# Design review: an antibody Fv against a Brevundimonas Tat pathway signal protein

## The starting design and how it sat

The target was a Tat pathway signal protein from Brevundimonas, and the sequence used may be only one domain of it. The binder was an antibody Fv, a heavy variable domain (H:) paired with a light one (L:). Every structure and every binding outcome described here was computed; nothing was measured in a laboratory.

Target sequence: MDRRQMITGLWASSCLMAAAPAAYAGPKAEGGSSAGGQLRMALTNATVLRRTGRRGVMSVESTLDIADGALFERAKLSQPRLNAAFNEAIQLYASRMLPHAVPDLNAITATLQRATDCVLGRAGAKVLLGTVMVT

Starting binder: VH: EVKLLESGGGLVQPGGSLKLSCAASGFTVSKNWMNWVRQAPGKGLEWIGEIQPDRGYTNYTPSLKDKFIISRDNAKNTLYLQMIKVRSEDTALYYCVRGLGNLGIFDSWGQGTLVTVSA VL: QAVVTQESALTTSPGETVTLTCRSSTGAVTNGHFANWVQEKPDHLFTGLIGGAIFRVPGVPARFSGSLIGDKAALTITGAQTEDEAIYFCALDYNQHWVFGGGTKLTVL

Computed backbone of the complex, before any changes:
């Protein structure tokens, strides 16, 4: 068994490796206890195939709801990485949609939640879907 | 019928303080992104800050941080702007603005309340 | 601090299509700026038109549309009407704070 094959096993070990550096975000910020908040995520667009064979666009609106003040501040600083992960997740989802398929909101939420938890290195930032449209 | 009514403007001396109110009807203030925006005479718009739905986290234009405090009273469905140590450059119409939905769309505006800082 | 730049003035005629633009000093305008468009009519009557670059506020006439074109946000009025004569502001969100442009005065002759 090769060490490269173990790495490709995707045991959430890629998220664990990313989380290890983020473990040091654990030091409390000065002042300690800020309220949590909401973070608007960039509108994500992905190409889909329509029933006519024409290209369409799926647009996904979302927000992160974060109760923990320290996690909220970290999420704000991580917003470029979070947006990139959302783009990747939605583009991958869209590439696997069958033509004429209606977007599965539960599946979209779950994949965005996994991307969120991976970037932040922990749970605690809840994905709230807004509008999901295909045009 | 969303309505926003600002009040509490008036004449104030430099160094003084003033608290503006925005009475809201037709929606719940604590469930919406709420904003204060000002317009100085003959000038464009300047965003002052926001208070977020539910948890009430506040953000401000960085250069205006420490000059303003945004708060709300959920029982009165009212948004507030506390102005601290006002200066002549704070003379403006002050608007209460709703941020609709997750995208923070500035959909509904009050008619504004005038604050005049006398020299 | 970021600067948001708009045309200072544009002139159009009834029935024509006009496009207003909104540029960021920090680079291309993206979906992460949540471009907002607001109309000001006399006397200080403000109405939201578009948010999230493309989403029309309910009740706003269909002739108003928002888009991202090249590196800018754009507001297009397809078939301008005389009542569209107004000042149009855009706003861009920079990591939890909004910056307004200087506004475009649209004249409809």
């Amino acid at each position: 068994m090769d060490r490269r094959q173990m790495i490709t096993g995707l045991w959430a070990s890629s998220c664990l490796m990313a989380a290890a550096p983020a473990a040091y975000a654990g030091p409390k910020a000065e002042g300690g206890s800020s309220a949590g908040g909401q973070l608007r995520m960039a509108l994500t667009n992905a190409t889909v195939l329509r029933r006519t064979g024409r290209r369409g666009v799926m647009s996904v609106e979302s927000t992160l709801d974060i109760a923990d003040g320290a996690l909220f501040e970290r999420a704000k600083l991580s917003q470029p990485r979070l947006n990139a992960a959302f783009n990747e997740a939605i583009q991958l989802y869209a590439s696997r949609m069958l033509p004429h398929a209606v977007p599965d909101l539960n599946a979209i939420t779950a994949t965005l939640q996994r991307a969120t938890d991976c970037v932040l290195g922990r749970a605690g930032a809840k994905v709230l879907l807004g509008t999901v449209m295909v045009t | 019928e969303v309505k926003l009514l600002e009040s509490g403007g008036g004449l104030v001396q430099p160094g003084g303080s003033l608290k503006l109110s925005c009475a809201a009807s037709g929606f719940t203030v604590s469930k919406n992104w709420m904003n204060w925006v000002r317009q100085a005479p003959g000038k464009g718009l300047e965003w002052i800050g926001e208070i977020q739905p539910d948890r009430g986290y506040t953000n401000y234009t960085p250069s205006l941080k420490d000059k303003f405090i945004i708060s709300r009273d959920n029982a009165k469905n009212t948004l507030y702007l506390q102005m601290i140590k006002v200066r002549s450059e704070d003379t403006a119409l002050y608007y209460c603005v709703r941020g609709l939905g997750n995208l923070g769309i500035f959909d509904s505006w009050g008619q504004g309340t005038l604050v005049t800082v006398s020299a | 601090q970021a600067v948001v730049t708009q045309e200072s003035a544009l002139t159009t005629s009834p029935g024509e299509t006009v496009t207003l633009t909104c540029r960021s000093s920090t680079g291309a305008v993206t979906n992460g700026h949540f471009a907002n468009w607001v109309q000001e009519k006399p006397d200080h009557l403000f109405t939201g038109l578009i948010g999230g670059a493309i989403f029309r506020v309910p009740g706003v006439p269909a002739r108003f549309s928002g888009s991202l074109i090249g590196d800018k946000a754009a507001l297009t009025i397809t078939g301008a009407q005389t009542e569209d004569e107004a000042i149009y502001f855009c706003a861009l969100d920079y990591n939890q704070h909004w910056v307004f442009g200087g506004g475009t005065k649209l004249t409809v002759l």

Numbers run sequentially along each chain as shown, so they do not follow an antibody numbering scheme. Binder residues carry a chain prefix, and target residues are called target residues.

The modelled interface centred on the target strand running from G37 to R40 and the loop just after it, M41 to L43. On the heavy chain, H:W33 in CDR-H1 packed on target Q38 and R40. In CDR-H2, H:E50 formed a salt bridge with target R40, H:Q52 and H:D54 hydrogen-bonded at Q38, H:R55 paired with D65, and H:Y57 reached G37, F72, E73 and K76. In CDR-H3, H:N102 and H:L103 lay against target E61.

The light chain covered the other side. L:N31 and L:F34 in CDR-L1 met target residues 40 to 43, L:I54 and L:F55 in CDR-L2 packed on L43, and L:D93 in CDR-L3 made a second salt bridge with R40. This design was the first reference.

## CDR-H2 and the light-chain loops

Trial 1 combined two mutations, H:Y57→D in CDR-H2 and L:I54→V in CDR-L2. The pair came out far behind in the prediction, and the reference stayed. In the reference, H:Y57 packed on target G37 and F72 and hydrogen-bonded to E73 and K76, while L:I54 packed on L43. The model could not place the variant reliably, so its new contacts cannot be read. Aspartate gives up the aromatic ring and puts a negative charge near target E73, which may have hurt. Valine is a milder change, but the two were not separated.

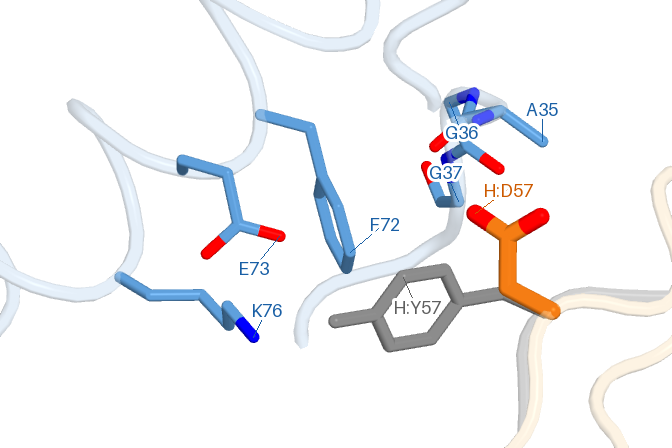
H:Y57→D laid onto the earlier design's pose, near target F72, E73 and K76; the old side chain is gray, the new one orange and the target's residues blue. Throughout, dashed lines are the polar contacts of just the one model drawn; the description keeps to bonds found in a majority of the models.

Trial 2 again changed two residues, H:E50→Y and H:R55→K, both in CDR-H2. Predicted affinity was lower, by a plain margin, and the reference was kept. H:E50 had paired with target R40; H:R55 had paired with D65 and packed on G36 and A67. No dependable placement came back for either new residue. Tyrosine cannot replace the negative charge facing R40, a likely cost, whereas lysine at least keeps the positive charge near D65. How the loss divided between them remained open.

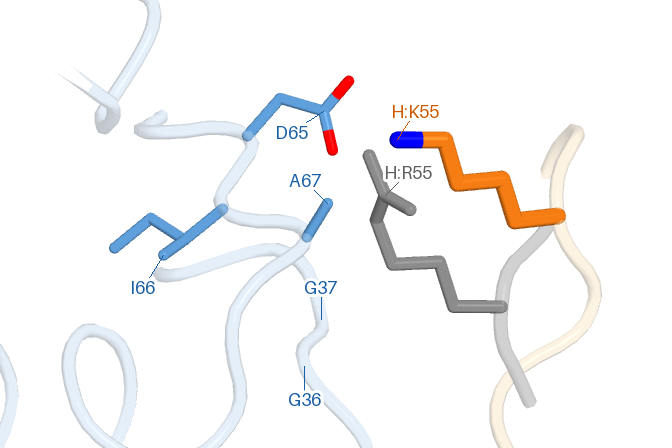
H:R55→K beside target G36, D65 and A67.

Trial 3 moved to CDR-L1 with L:G32→F and L:F34→Y. The result fell far behind the reference, which therefore stood. L:G32 had only grazed target A42, while L:F34 had packed on R40, M41 and A42. The variant's pose was again too uncertain to show what replaced those contacts. Phenylalanine is much bulkier than glycine and may not have fitted so close to the target, but the tyrosine was changed at the same time and could have contributed.

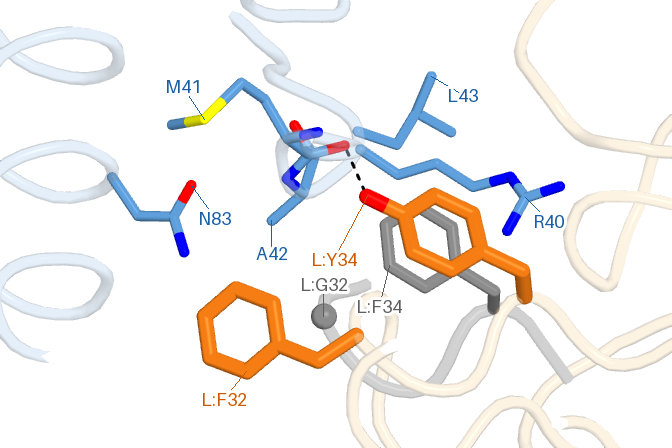
L:G32→F and L:F34→Y near target R40, M41, A42 and L43.

## CDR-H3 and the aromatic at L:34

Trial 4 was a single mutation in CDR-H3, H:G104→Q. It came out far behind in the prediction, leaving the reference unchanged. H:G104 had made only slight contact with target R40, so no important side-chain interaction was being removed. The variant had no trustworthy pose. The simplest inference is size: glutamine puts a long side chain where there had been none.

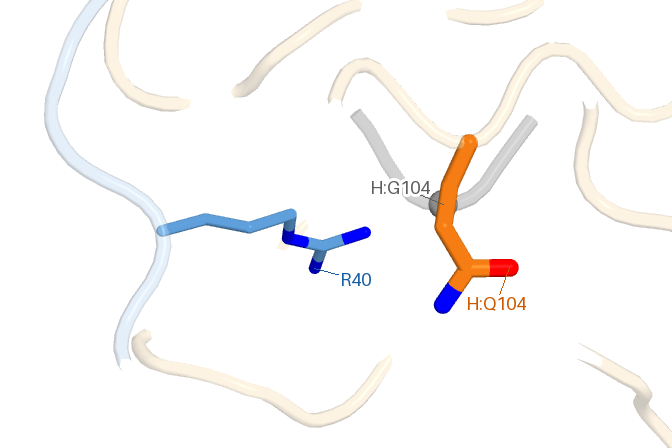
H:G104→Q beside target R40.

Trial 5 changed the neighbouring residue, H:L103→Y. Predicted affinity was higher, and this design became the new reference. Leucine had packed on target E61. Tyrosine kept that contact, added packing on L43, and its side chain hydrogen-bonded to the backbone of M41 and L43. A residue that is both aromatic and polar probably suits this spot because it can pack and hydrogen-bond at once, which leucine cannot.

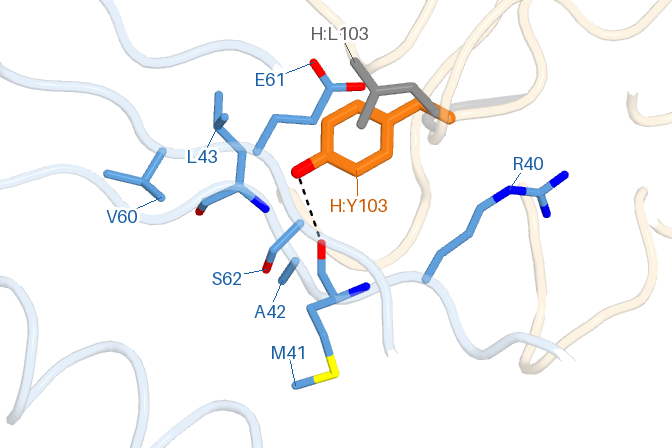
H:L103→Y among target M41, L43 and E61.

Trial 6 returned to CDR-L1 with L:F34→Q alone. The prediction hardly moved, and the reference from trial 5 was retained. Phenylalanine had packed on target R40, M41 and A42; glutamine gave up that packing and hydrogen-bonded through its side chain to the backbone of M41. Nearby, H:Y103 gained packing on M41, and L:Q96 exchanged a hydrogen bond to the backbone of Q38 for hydrogen bonds at R40. The new polar contacts may have roughly paid for the lost aromatic surface.

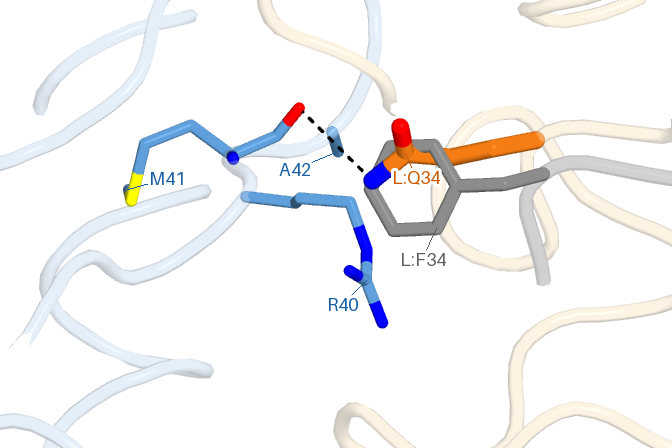
L:F34→Q near target R40, M41 and A42.

## The edge at H:57 and its partner loop

Trial 7 paired H:Y57→R in CDR-H2 with H:N102→A in CDR-H3. Together they came out ahead in the prediction, and the double variant was carried forward as the reference. H:R57 still packed on target G36, G37 and F72, hydrogen-bonded to the backbone of A35, and formed a salt bridge with E73, though its positive charge also sat close to K76. H:N102 had packed on E61 and T63; H:A102 lost that packing, but its backbone hydrogen-bonded to R40. Elsewhere, H:R55 no longer packed on G36, and L:Q96 lost its hydrogen bond to the backbone of Q38. Arginine's charge is a natural match for E73, but with two mutations made together, neither can claim the gain.

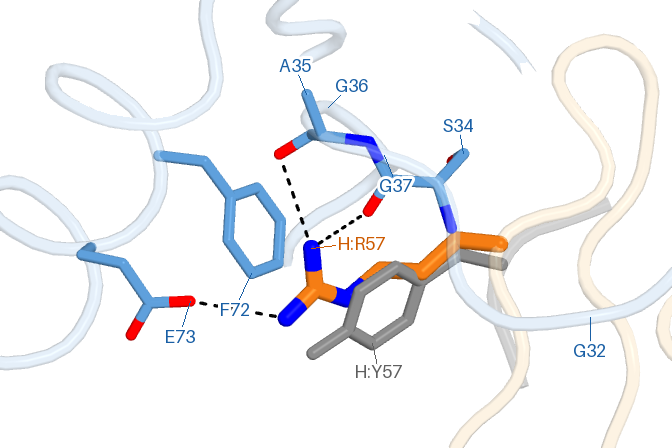
H:Y57→R near target A35, G37, F72 and E73.

Trial 8 put tyrosine back with H:R57→Y and added H:T58→L next to it. Predicted affinity was much lower, so the reference was unchanged. H:Y57 now packed only on target G36 and G37, without the contacts to A35, F72 and E73 that arginine had made. Position 58 had no steady target contact before or after. H:R55 also lost its packing on A67, while L:Q96 gained packing on L39 and L:W98 on R40. The shrunken contact set at position 57 is a plausible cause, but the added leucine prevents a firm assignment.

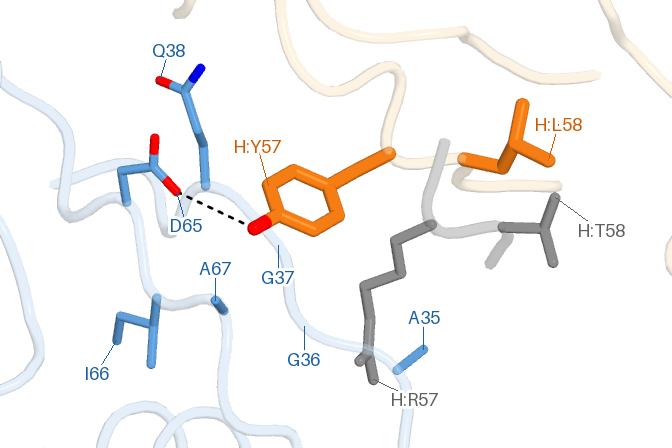
H:R57→Y and H:T58→L near target G36, G37 and A67.

Trial 9 tested H:A102→S. It finished about level with the reference, which was kept. Alanine's one listed contact was a backbone hydrogen bond to target R40. Serine kept it, added a backbone hydrogen bond to E61, and used its side chain to hydrogen-bond to and pack on E61 as well. The backbone of H:Y103 also gained a hydrogen bond to R40. The contacts do not explain why these additions brought no predicted benefit.

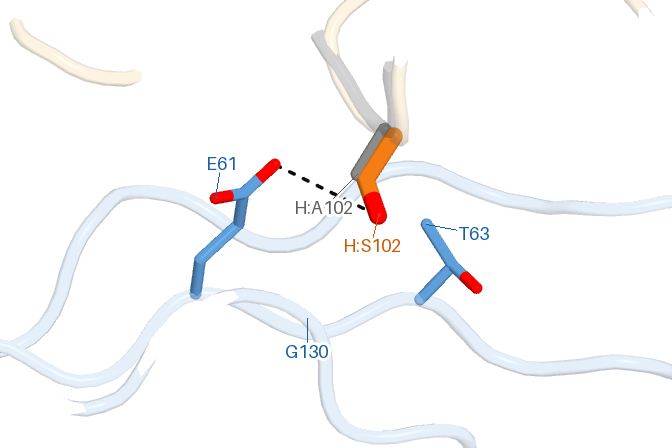
H:A102→S near target E61 and T63.

## CDR-L1 and the tip of CDR-H3

Trial 10 tried the largest aromatic at the CDR-L1 position, L:F34→W. It came out far behind in the prediction, and the reference held. Tryptophan still packed on target R40 and M41 and gained a side-chain hydrogen bond to the backbone of M41, but it lost A42. More strikingly, H:Y103 lost its hydrogen bonds to the backbone of M41 and L43, while L:Q96 gained packing on L39. Tryptophan's extra bulk may have disturbed the neighbouring tyrosine's fit.

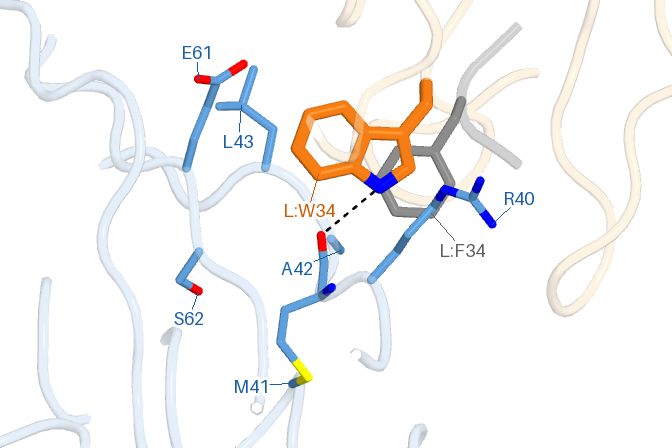
L:F34→W near target M41, A42 and L43.

Trial 11 replaced the CDR-H3 glycine with a large aromatic, H:G104→W. Predicted affinity dropped by a large margin, and the reference was not replaced. Glycine had no steady target contact. Tryptophan offered little in return, just a glancing touch on target T131, and the whole binder shifted in the model. As with glutamine here, size is the likeliest problem.

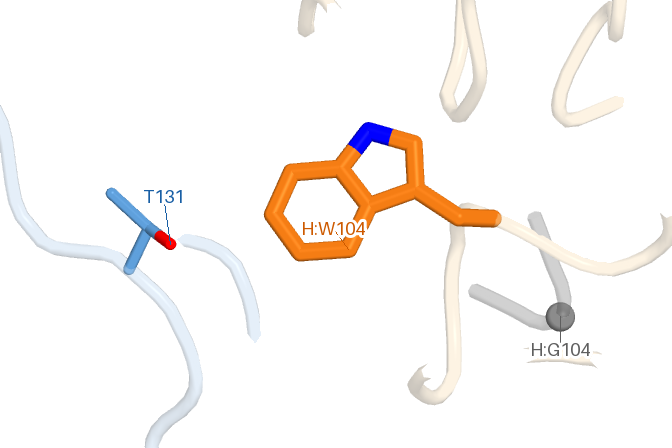
H:G104→W near target T131, with the old binder laid onto the new pose.

Trial 12 reversed an earlier change with H:Y103→L. The variant fell far behind, and tyrosine stayed in the reference. Leucine packed on target E61 but lost the packing on L43 and the side-chain hydrogen bonds to the backbone of M41 and L43. The pose shifted too, and the backbone hydrogen bond from H:A102 to R40 disappeared. Because this was a single mutation, it supports the earlier inference that tyrosine's polar, aromatic side chain matters here.

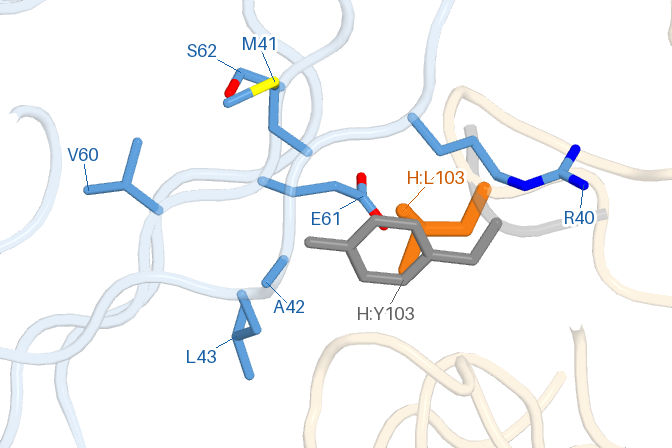
H:Y103→L among target M41, L43 and E61.

Trial 13 placed a small polar residue at the glycine, H:G104→S. The outcome was about the same, and the reference remained in place. Serine merely grazed target R40. Around it, H:A102 gained packing on E61 and a backbone hydrogen bond to it, and L:W98 gained packing on R40. Serine is far smaller than glutamine or tryptophan, which may be why it was tolerated.

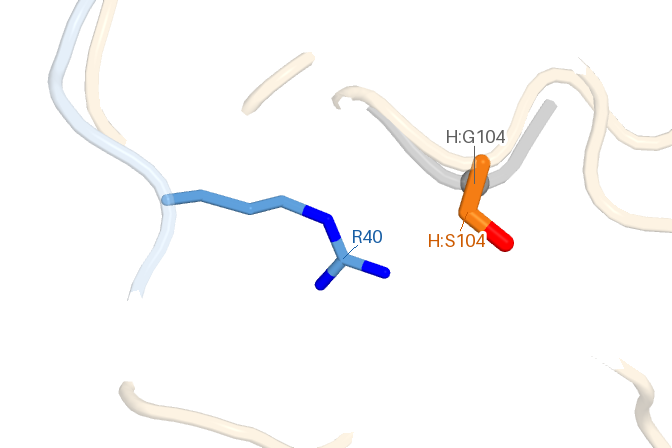
H:G104→S beside target R40.

## Around R40, L43 and F72

Trial 14 made a single mutation in CDR-L3, L:D93→N. It came out ahead in the prediction and became the new reference. The aspartate had formed a salt bridge with target R40; the neutral asparagine barely met it. In the same model, the backbone of H:A102 gained a hydrogen bond to E61, and the side chain of H:Y103 gained one to the backbone of A42. Losing a salt bridge would normally look costly. Perhaps one negative partner, H:E50, was enough for R40, though the contacts do not settle it.

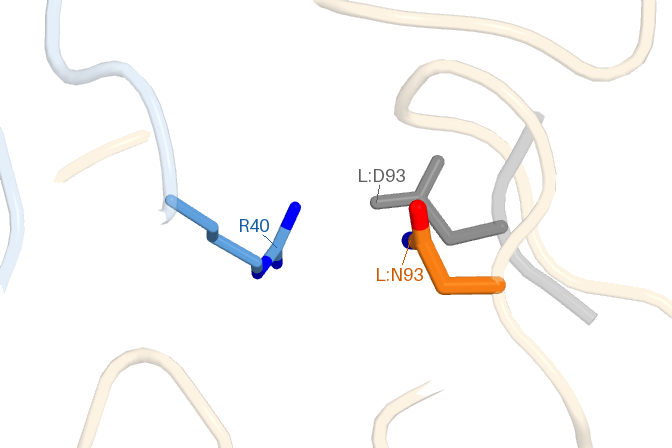
L:D93→N beside target R40.

Trial 15 changed two light-chain residues, L:N31→Y in CDR-L1 and L:W98→Y in CDR-L3. Predicted affinity was plainly lower, and the reference stayed. L:N31 had packed on target L43 and hydrogen-bonded to its backbone through both its own backbone and its side chain; tyrosine kept only the packing. L:W98 had packed on R40, where the smaller tyrosine made just slight contact. H:Y103 also lost its hydrogen bond to the backbone of A42. Fewer polar contacts at L43 may have contributed, but the two mutations cannot be told apart.

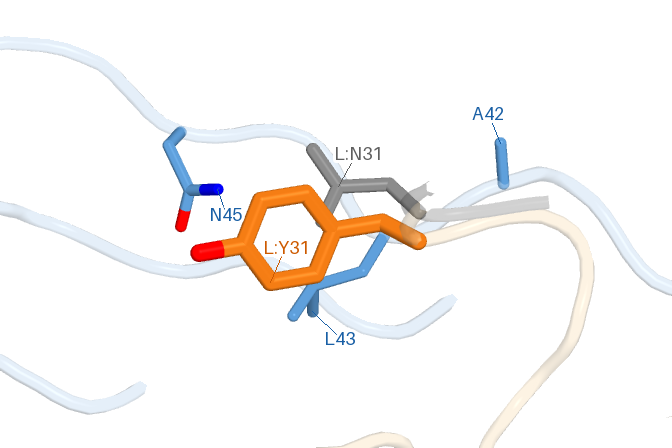
L:N31→Y near target A42, L43 and N45.

Trial 16 took the charge off the CDR-H2 edge with H:R57→L. It ranked about level, so arginine was retained. Leucine kept the packing on target G37 and F72 but lost the hydrogen bond to the backbone of A35 and the salt bridge with E73. It also removed the positive charge near K76. Arginine's helpful and unhelpful charge contacts may have roughly cancelled, leaving the shared packing to do much of the work.

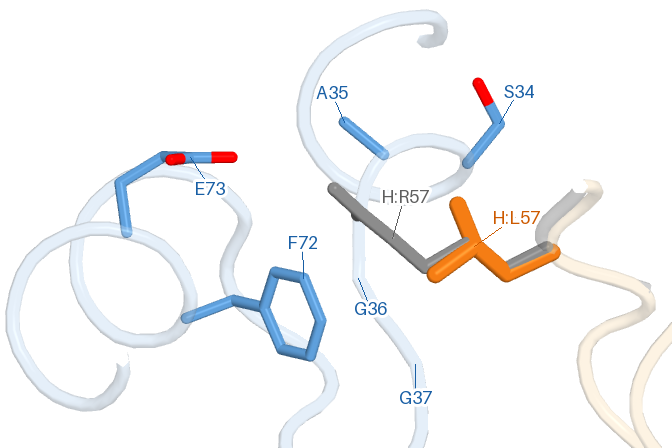
H:R57→L near target A35, G37, F72 and E73.

## The final design

The best design overall was the one set in trial 14. It differed from the start by H:L103→Y, H:Y57→R, H:N102→A and L:D93→N, and its predicted affinity was far higher than the starting design's.

Final binder: VH: EVKLLESGGGLVQPGGSLKLSCAASGFTVSKNWMNWVRQAPGKGLEWIGEIQPDRGRTNYTPSLKDKFIISRDNAKNTLYLQMIKVRSEDTALYYCVRGLGAYGIFDSWGQGTLVTVSA VL: QAVVTQESALTTSPGETVTLTCRSSTGAVTNGHFANWVQEKPDHLFTGLIGGAIFRVPGVPARFSGSLIGDKAALTITGAQTEDEAIYFCALNYNQHWVFGGGTKLTVL

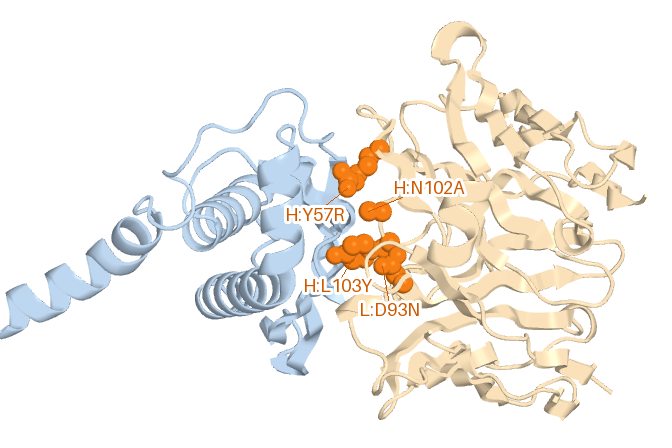
The whole final complex, with the target pale blue, the binder pale orange and the side chains that differ from the start shown as orange spheres.

## What this target wants from a binder

The predictions favor a tyrosine at H:103 most clearly. Leucine lost to it in both directions, each time as a single mutation. The site rewards a side chain that can pack on target L43 and E61 while hydrogen-bonding to the backbone of the 41 to 43 loop.

Next to it, H:104 should stay small. Glycine and serine were about equal, while glutamine and tryptophan were both far worse. At H:102, alanine and serine were also about equal; the starting asparagine was replaced only alongside another mutation, so its own effect is unknown.

At H:57, the predictions favor a side chain that packs on target G37 and F72. Arginine and leucine did about equally well, so the salt bridge with E73 looks optional. Aspartate and a return to tyrosine did badly, but each came with a second mutation.

Target R40 appears to want a negative partner at H:50, though glutamate was replaced only together with H:R55, which faces D65. A second negative charge at L:93 is not needed, and neutral asparagine was predicted to be better.

On the light chain, L:34 accepted phenylalanine or glutamine but not tryptophan; tyrosine was tried only alongside a bulky change at L:32. Keeping L:N31 against L43 and L:W98 against R40 is the safer choice, with the doubt that they were changed together. H:W33, H:Q52 and L:F55 also hold modelled contacts, but none was varied, so their importance is untested.